Designing a nanobody against a SinR family protein

The target is a SinR family protein from Alphaproteobacteria, possibly a single domain of it. The site of interest spans helical surface and neighboring loops, with both charged and hydrophobic side chains.

Target sequence: MATYIIGYDLNREGANYSARNKALTDRIKELFPTYWHHLDSTWLVVSSYTAVQIRDDLGRFLDNNDELFVGTVGAPAAWKGFSQRGSSWLKSHL

Starting nanobody: QVQLVESGGGLVQAEGSLRLSCLVSGDISGIYILGWYRQAPGKQREFVARILSNDRTKYADSVRGRFTISKDNSKKTLYLQMGSLQPEDTAVYYCRLEWRRDYWGQGTQVTVSS

Computed backbone of the complex, before any changes:
Amino acid sequence: MATYIIGYDLNREGANYSARNKALTDRIKELFPTYWHHLDSTWLVVSSYTAVQIRDDLGRFLDNNDELFVGTVGAPAAWKGFSQRGSSWLKSHL
Amino acid sequence: QVQLVESGGGLVQAEGSLRLSCLVSGDISGIYILGWYRQAPGKQREFVARILSNDRTKYADSVRGRFTISKDNSKKTLYLQMGSLQPEDTAVYYCRLEWRRDYWGQGTQVTVSS
């Protein structure tokens, strides 16, 4: 098990941005029951999948103008401005 | 090219059991979701159960405790063991694969008589 950061930038110029965003976020929730989502386009997830497997799976929701980053994340880490629930999650999984 | 072929449907009496199979032809790898959906006449297709490539399962409330989803990676086969069947379980059952794109089988009929 590792904690991953998933960061993405979906191109808003496409006619179907809302549908693609919903499909991507629904997929993340389906694959990763242990997740953190307190930033707009950044998720932390706990998984035994590899970063390459996660990238390849989520990639089906992206077009040629979109970007995706998947990497492990852990201490040392710092944050500001999240709720108590958001901060507690980070303390438990980083 | 990936194809899904369901089998194992049929006529069964209430309280009976059936085991559905879905053969996945083609090479799949990485993260995928295999699932069962069903559609009764005049109704929309509904979720029954799914299993992830890492074996995590999820069930619709209406089948939890009665149905068991499983897979055999060596046989490339998804299963649905259905127990305590009732007339309301009568439907066409479809296999679904979510991997690079959506794939659906053609379905197998399950009929539960009272």
């Amino acid at each position: 098990m590792a904690t991953y950061i998933i960061g993405y930038d979906l191109n808003r110029e496409g006619a179907n941005y809302s549908a693609r965003n919903k499909a991507l976020t629904d997929r993340i929730k389906e694959l990763f029951p242990t997740y953190w989502h307190h930033l707009d386009s950044t998720w932390l997830v706990v998984s035994s999948y590899t970063a390459v497997q996660i990238r390849d799976d989520l990639g089906r929701f992206l077009d040629n103008n979109d970007e995706l980053f998947v990497g492990t994340v852990g201490a040392p880490a710092a944050w500001k401005g999240f709720s108590q629930r958001g901060s507690s999650w980070l303390k438990s999984h980083l | 090219q990936v194809q899904l072929v369901e089998s194992g449907g049929g006529l069964v009496q209430a309280e009976g059991s059936l085991r559905l199979s879905c053969l996945v032809s083609g090479d799949i790898s990485g993260i995928y979701i295999l699932g069962w959906y069903r559609q009764a006449p005049g109704k929309q297709r509904e979720f029954v159960a799914r299993i992830l490539s890492n074996d995590r399962t999820k069930y619709a409330d209406s089948v939890r405790g009665r149905f068991t989803i499983s897979k055999d990676n060596s046989k490339k086969t998804l299963y649905l063991q259905m127990g305590s069947l009732q007339p309301e379980d009568t439907a066409v059952y479809y296999c679904r694969l979510e991997w690079r794109r959506d794939y659906w089988g053609q379905g197998t009929q399950v009929t539960v008589s009272s």

Numbering is sequential along each chain, not by an antibody scheme. All structures are modeled, and every verdict on binding is a prediction drawn from them rather than a measurement. Each mutant carries replacements in the nanobody and is compared with the parent sequence, the best design up to that point.

Q: What does I31V+L52A+R100K do? In CDR1, I31 rests against target L31, Y49, Q53, I54 and D57. L52 in CDR2 also meets target L31, while R100 in CDR3 grazes target R60.

A: The mutant is far less likely to bind, by the model, and has no reliable placement on the target. Shrinking two hydrophobic neighbors of target L31 may leave a gap, but the three replacements cannot be judged separately.

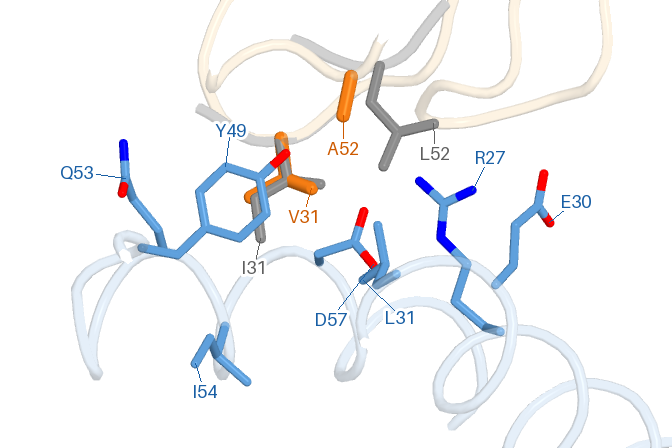
I31V and L52A near target L31, Y49 and I54, with old side chains gray, new ones orange and target residues blue. The close-ups each come from a single predicted structure, whose polar contacts are dashed; a bond that most other predictions lack is treated as absent in the text.

Q: How does I33K fare? This CDR1 isoleucine lies against target R27, E30 and L31.

A: It is predicted to diminish binding sharply, and no dependable complex emerges. Lysine could in principle pair with target E30, but it probably brings a charge into a snug hydrophobic spot, close to the positive target R27.

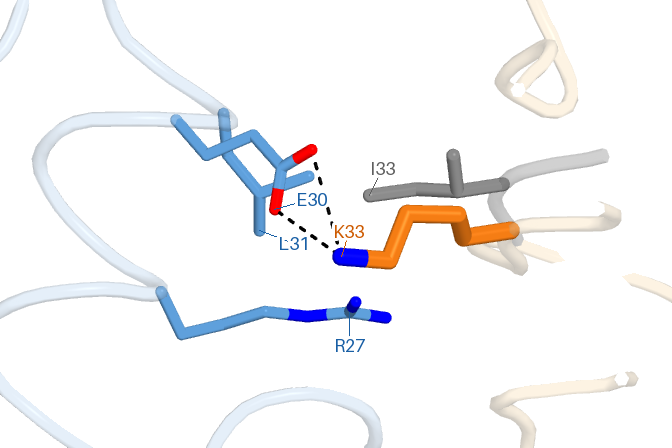
I33K with target R27, E30 and L31.

Q: What about I33N+S53M+R101D? Alongside I33's contacts with target R27, E30 and L31, S53 in CDR2 hydrogen-bonds to target Y49, and R101 in CDR3 brushes target R60.

A: The combination is computed to be strongly unfavorable, with no trustworthy docking. A polar side chain at 33 may fit poorly, as lysine seems to, and methionine lacks serine's hydroxyl, but neither effect is isolated.

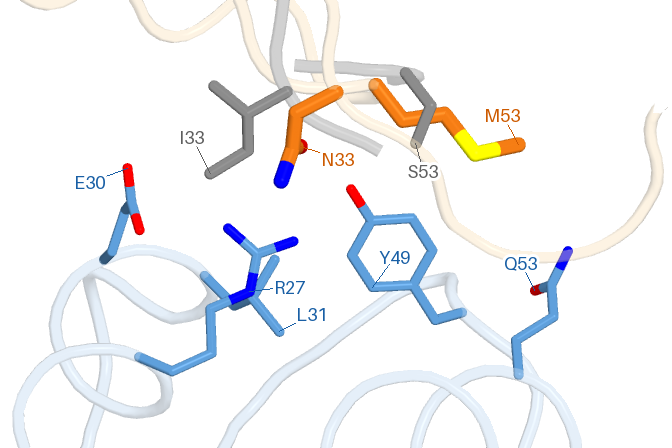
I33N and S53M near target R27, E30, L31 and Y49.

Q: What happens with I31V alone, at the residue touching target L31, Y49, Q53, I54 and D57?

A: Predicted binding is essentially unchanged, and the parent sequence stays. Valine keeps those contacts except target I54, and nanobody R56 loses a hydrogen bond to the target L31 backbone. Either branched hydrophobic side chain seems adequate, so I31V by itself does not explain the first mutant's result.

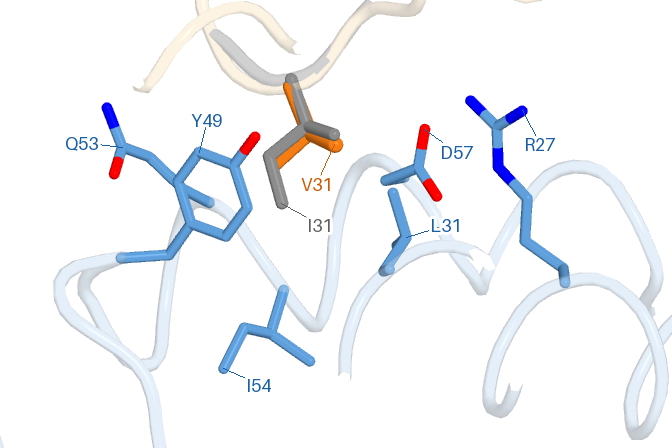
I31V with target L31, Y49, Q53, I54 and D57.

Q: What is the effect of R56H? In CDR2, R56 hydrogen-bonds to the backbone of target L31 and leans on target P33.

A: This mutant is more likely to bind, by the model, and becomes the parent sequence. Histidine keeps the proline contact but gives up the hydrogen bond. Elsewhere, nanobody N54 gains a hydrogen bond to target S48, and I33 loses touch with target R27. A shorter side chain may let CDR2 settle more comfortably.

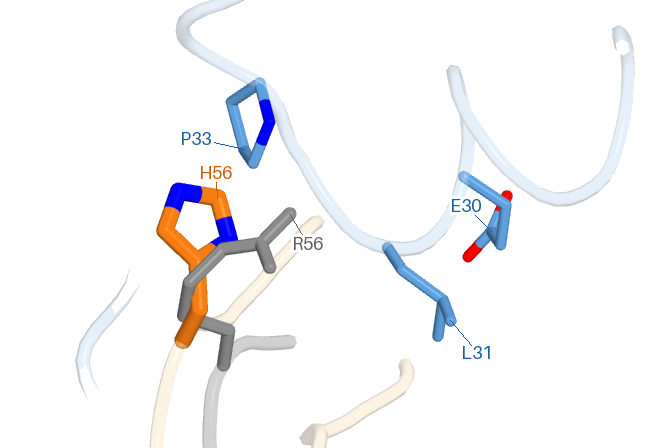
R56H with target E30, L31 and P33.

Q: How does E98Y turn out? E98, in CDR3, forms a salt bridge with target R27.

A: The replacement is computed to be highly unfavorable. Tyrosine only skims target R27 and F61, although nanobody I33 gains contact with target L31. The likely cost is the lost charge pair, which a neutral ring cannot supply.

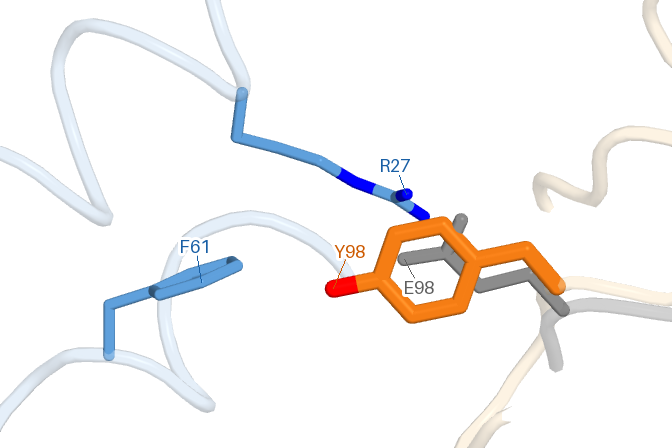
E98Y with target R27 and F61.

Q: What comes of S29F+H56R+R101N? H56 sits against target P33, while S29 in CDR1 and R101 make no lasting target contact in this parent sequence.

A: Together they are predicted to diminish binding. F29 stays clear of the target, and N101 grazes target R60. Arginine retains the proline contact and hydrogen-bonds to the backbone of target E30 and L31. Nanobody I33 regains target R27, but N54 loses its bond to target S48. Undoing R56H is a plausible cause, though not separated from the other replacements.

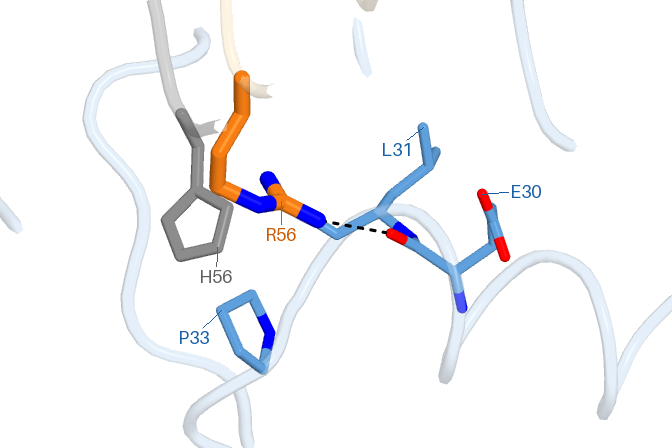
H56R with target E30, L31 and P33.

Q: What does E98D do at the salt bridge with target R27?

A: It is predicted to boost binding and is carried forward. Aspartate pairs with both target R27 and R60, and nanobody I33 picks up contact with target L31. The shorter side chain apparently holds the same negative charge where both arginines can reach it.

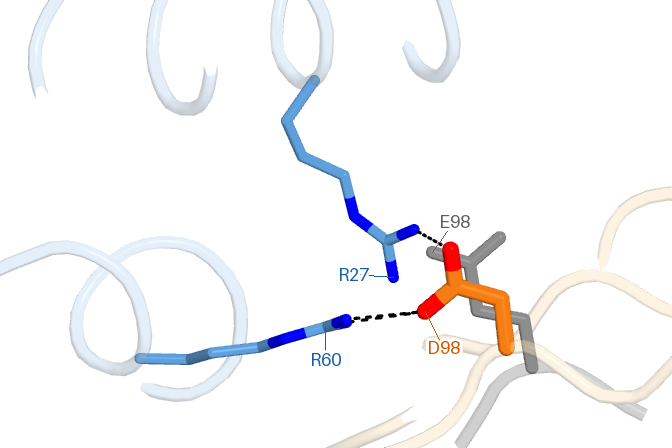
E98D with target R27 and R60.

Q: What follows from N54W? This CDR2 asparagine hydrogen-bonds to target S48 and Y49 and nestles against the latter.

A: By the model, the mutant is much less likely to bind. Tryptophan touches target P33 and Y49 and still hydrogen-bonds to the tyrosine, but the bond to target S48 is gone. The spot seems to suit a compact polar group better than a bulky ring.

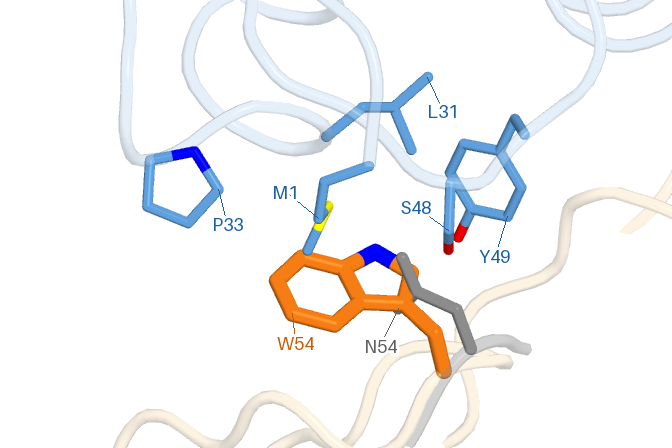
N54W with target P33, S48 and Y49.

Q: How does H56N compare, given that histidine rests on target P33?

A: The replacement is computed to be roughly neutral and is not kept. Asparagine makes only glancing contact with the proline. Close packing there therefore looks dispensable, and histidine's earlier advantage may owe more to removing the long, charged arginine.

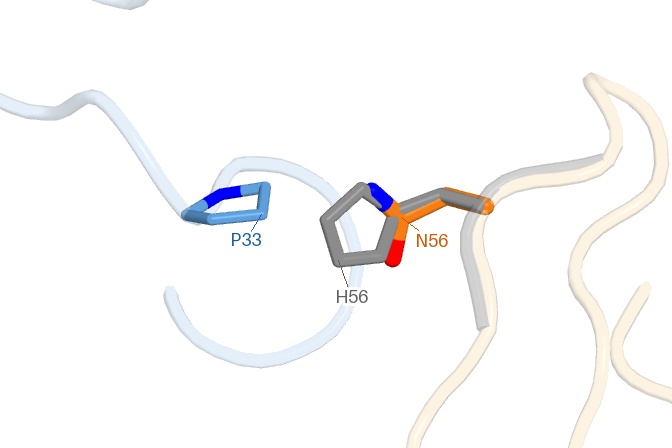
H56N with target P33.

Q: What happens with R101E, where the arginine just brushes target R60?

A: The model finds it about as likely to bind as the parent sequence, which stays. Glutamate also only brushes target R60, without forming a salt bridge. This position is probably too peripheral for a charge reversal to matter.

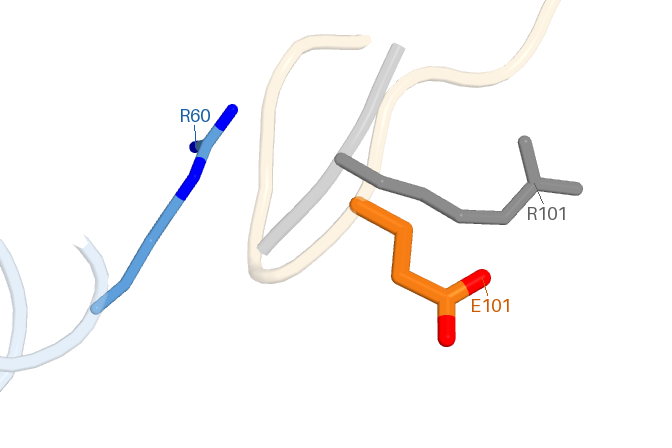
R101E with target R60.

Q: What about S29F+I31V+R101Q? S29 has no persistent target partner, I31 meets target L31, Y49, Q53, I54 and D57, and R101 grazes target R60.

A: The set is computed to be favorable, and all three replacements enter the parent sequence. F29 remains off the target, V31 loses target I54, and Q101 still grazes target R60. Nanobody N54 also drops a hydrogen bond to target Y49. These contacts do not explain the gain, and no single replacement can take the credit.

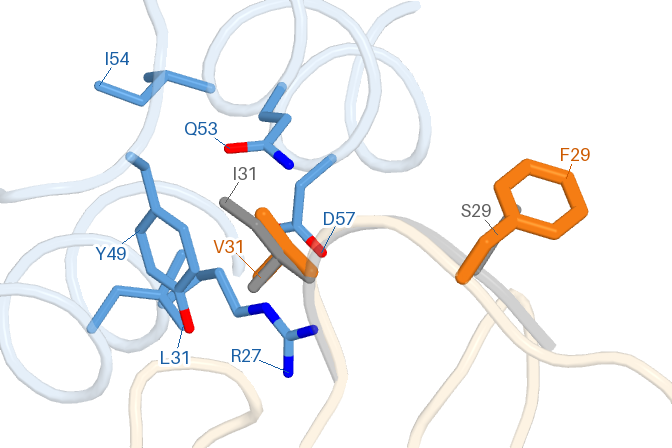
I31V and S29F near target L31, Y49, Q53 and D57.

Q: How does R50Y fare? R50, in CDR2, forms a salt bridge with target E30 and hydrogen-bonds to its backbone.

A: Binding is predicted to diminish. Tyrosine preserves the backbone bond but not the salt bridge, and nanobody D98 now lies close to target E30. Arginine probably both pairs with that glutamate and buffers the two negative charges.

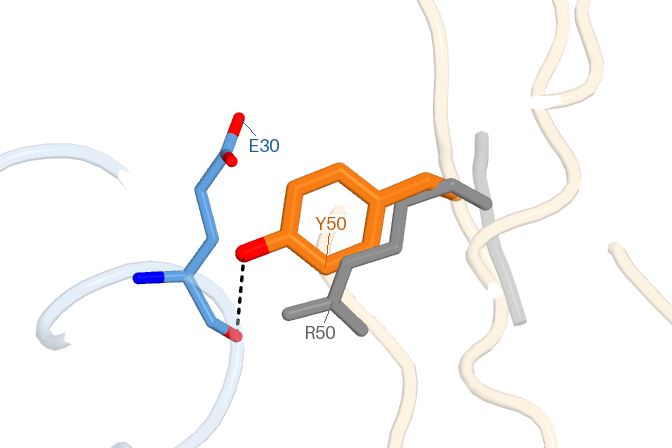
R50Y with target E30.

Q: What is the effect of L52F, at the leucine that lies against target L31?

A: The mutant is far less likely to bind, by the model. Phenylalanine reaches target E30 as well as L31, but nanobody R50 loses its bond to the target E30 backbone, and D98 sits near that glutamate's like charge. The larger ring seems to crowd the neighboring polar contacts.

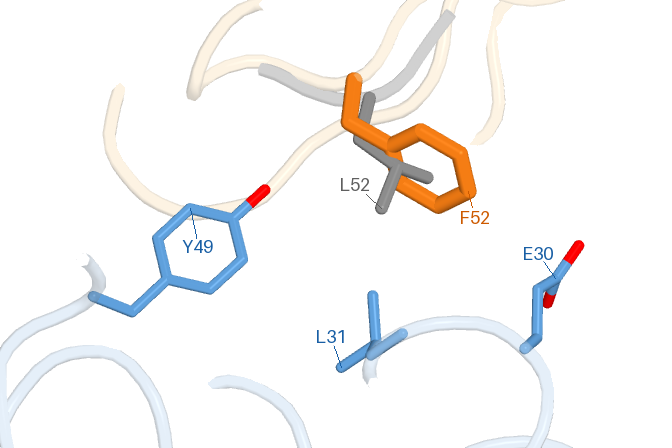
L52F with target E30, L31 and Y49.

Q: What comes of H56N+K58Y+Q101G? H56 contacts target P33, K58 in CDR2 skims target E30, and Q101 skims target R60.

A: A large drop in binding is predicted. N56 only grazes target M1, Y58 makes no lasting contact, and G101 stays marginally near target R60. The salt bridge with target E30 passes from nanobody R50 to R96, and D98 comes close to that glutamate. Since H56N was neutral in an earlier parent sequence, suspicion falls on the other replacements or the combination.

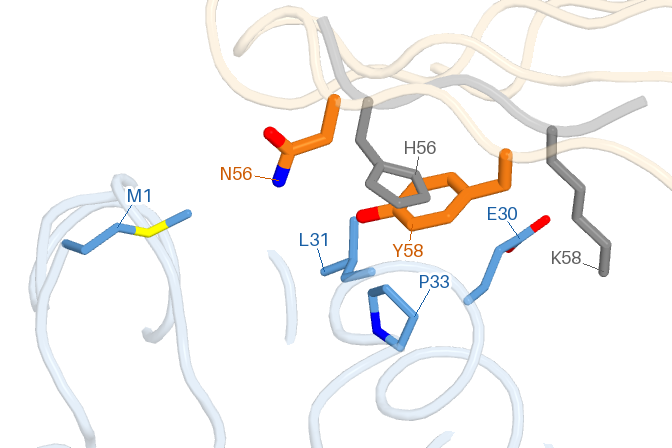
H56N and K58Y near target M1, E30, L31 and P33.

Q: How does R50N+N54Q+D98Y turn out? R50 pairs with target E30, N54 hydrogen-bonds to target S48 and Y49, and D98 bridges target R27 and R60.

A: It is computed to be very unfavorable, and the model cannot place the nanobody with confidence. Losing the charges at both 50 and 98 is a likely reason, consistent with the single replacements there, though each change's share is unknown.

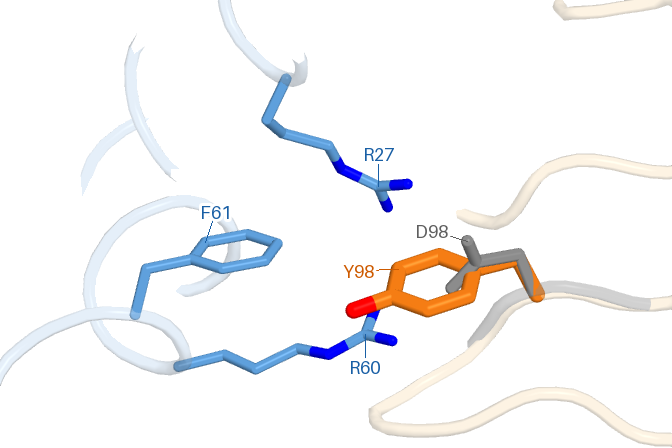
D98Y with target R27, R60 and F61, the mutant overlaid on the parent sequence's pose.

Q: What does S53E do, where serine hydrogen-bonds to target Y49?

A: The replacement is predicted to diminish binding greatly. Glutamate hardly reaches target Y49, and neighboring nanobody N54 loses both its bond to target S48 and its packing against the tyrosine. A longer, charged side chain probably unseats this stretch of CDR2.

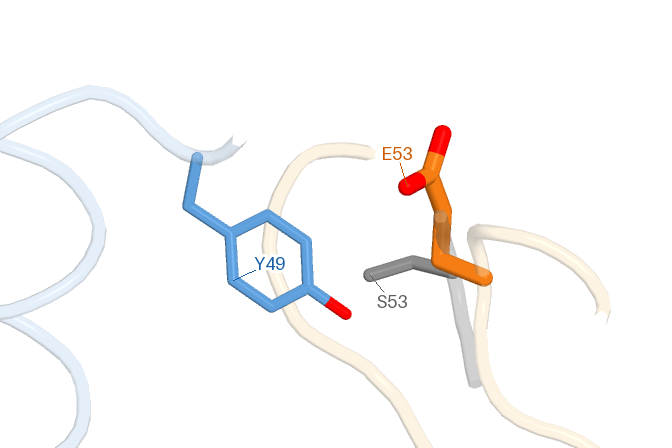
S53E with target Y49.

Q: What happens with G30K+I33L+K58M? G30 in CDR1 brushes target Q53, I33 lies against target R27, E30 and L31, and K58 grazes target E30.

A: By the model, this mutant is much less likely to bind, and no convincing complex forms. Losing glycine's flexibility, altering the branching at 33 or removing a positive charge near target E30 could each contribute.

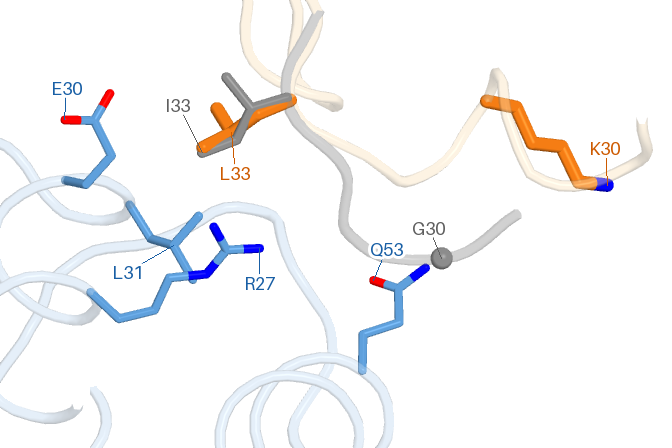
I33L and G30K near target R27, E30, L31 and Q53, the mutant overlaid on the parent sequence's pose.

The best design overall carries S29F+I31V+R56H+E98D+R101Q. By the model, it is far more likely to bind than the starting nanobody, although its predicted interface is only moderately confident.

Final nanobody: QVQLVESGGGLVQAEGSLRLSCLVSGDIFGVYILGWYRQAPGKQREFVARILSNDHTKYADSVRGRFTISKDNSKKTLYLQMGSLQPEDTAVYYCRLDWRQDYWGQGTQVTVSS

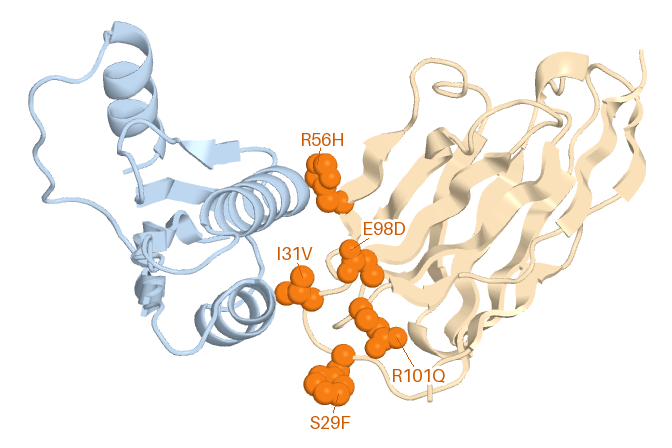
The final complex, with the target pale blue, the nanobody pale orange and side chains that differ from the start as orange spheres.

For this target, the predictions favor medium-sized hydrophobic side chains around target L31: valine or isoleucine at nanobody position 31, isoleucine at 33 and leucine at 52. Beside that patch they favor matched charges, with arginine at 50 facing target E30 and aspartate at 98 reaching target R27 and R60. Against target S48 and Y49, they favor the small polar pair of serine at 53 and asparagine at 54. Position 56, near target P33, does better with histidine or asparagine than with arginine, while 101 appears tolerant of either charge.

The predictions argue against lysine at 33, glutamate at 53, bulky rings at 52 or 54, and giving up the salt bridges at 50 or 98. They also suggest keeping the nanobody's aspartate at 98 away from target E30, since that close approach of like charges recurs in mutants computed to be unfavorable.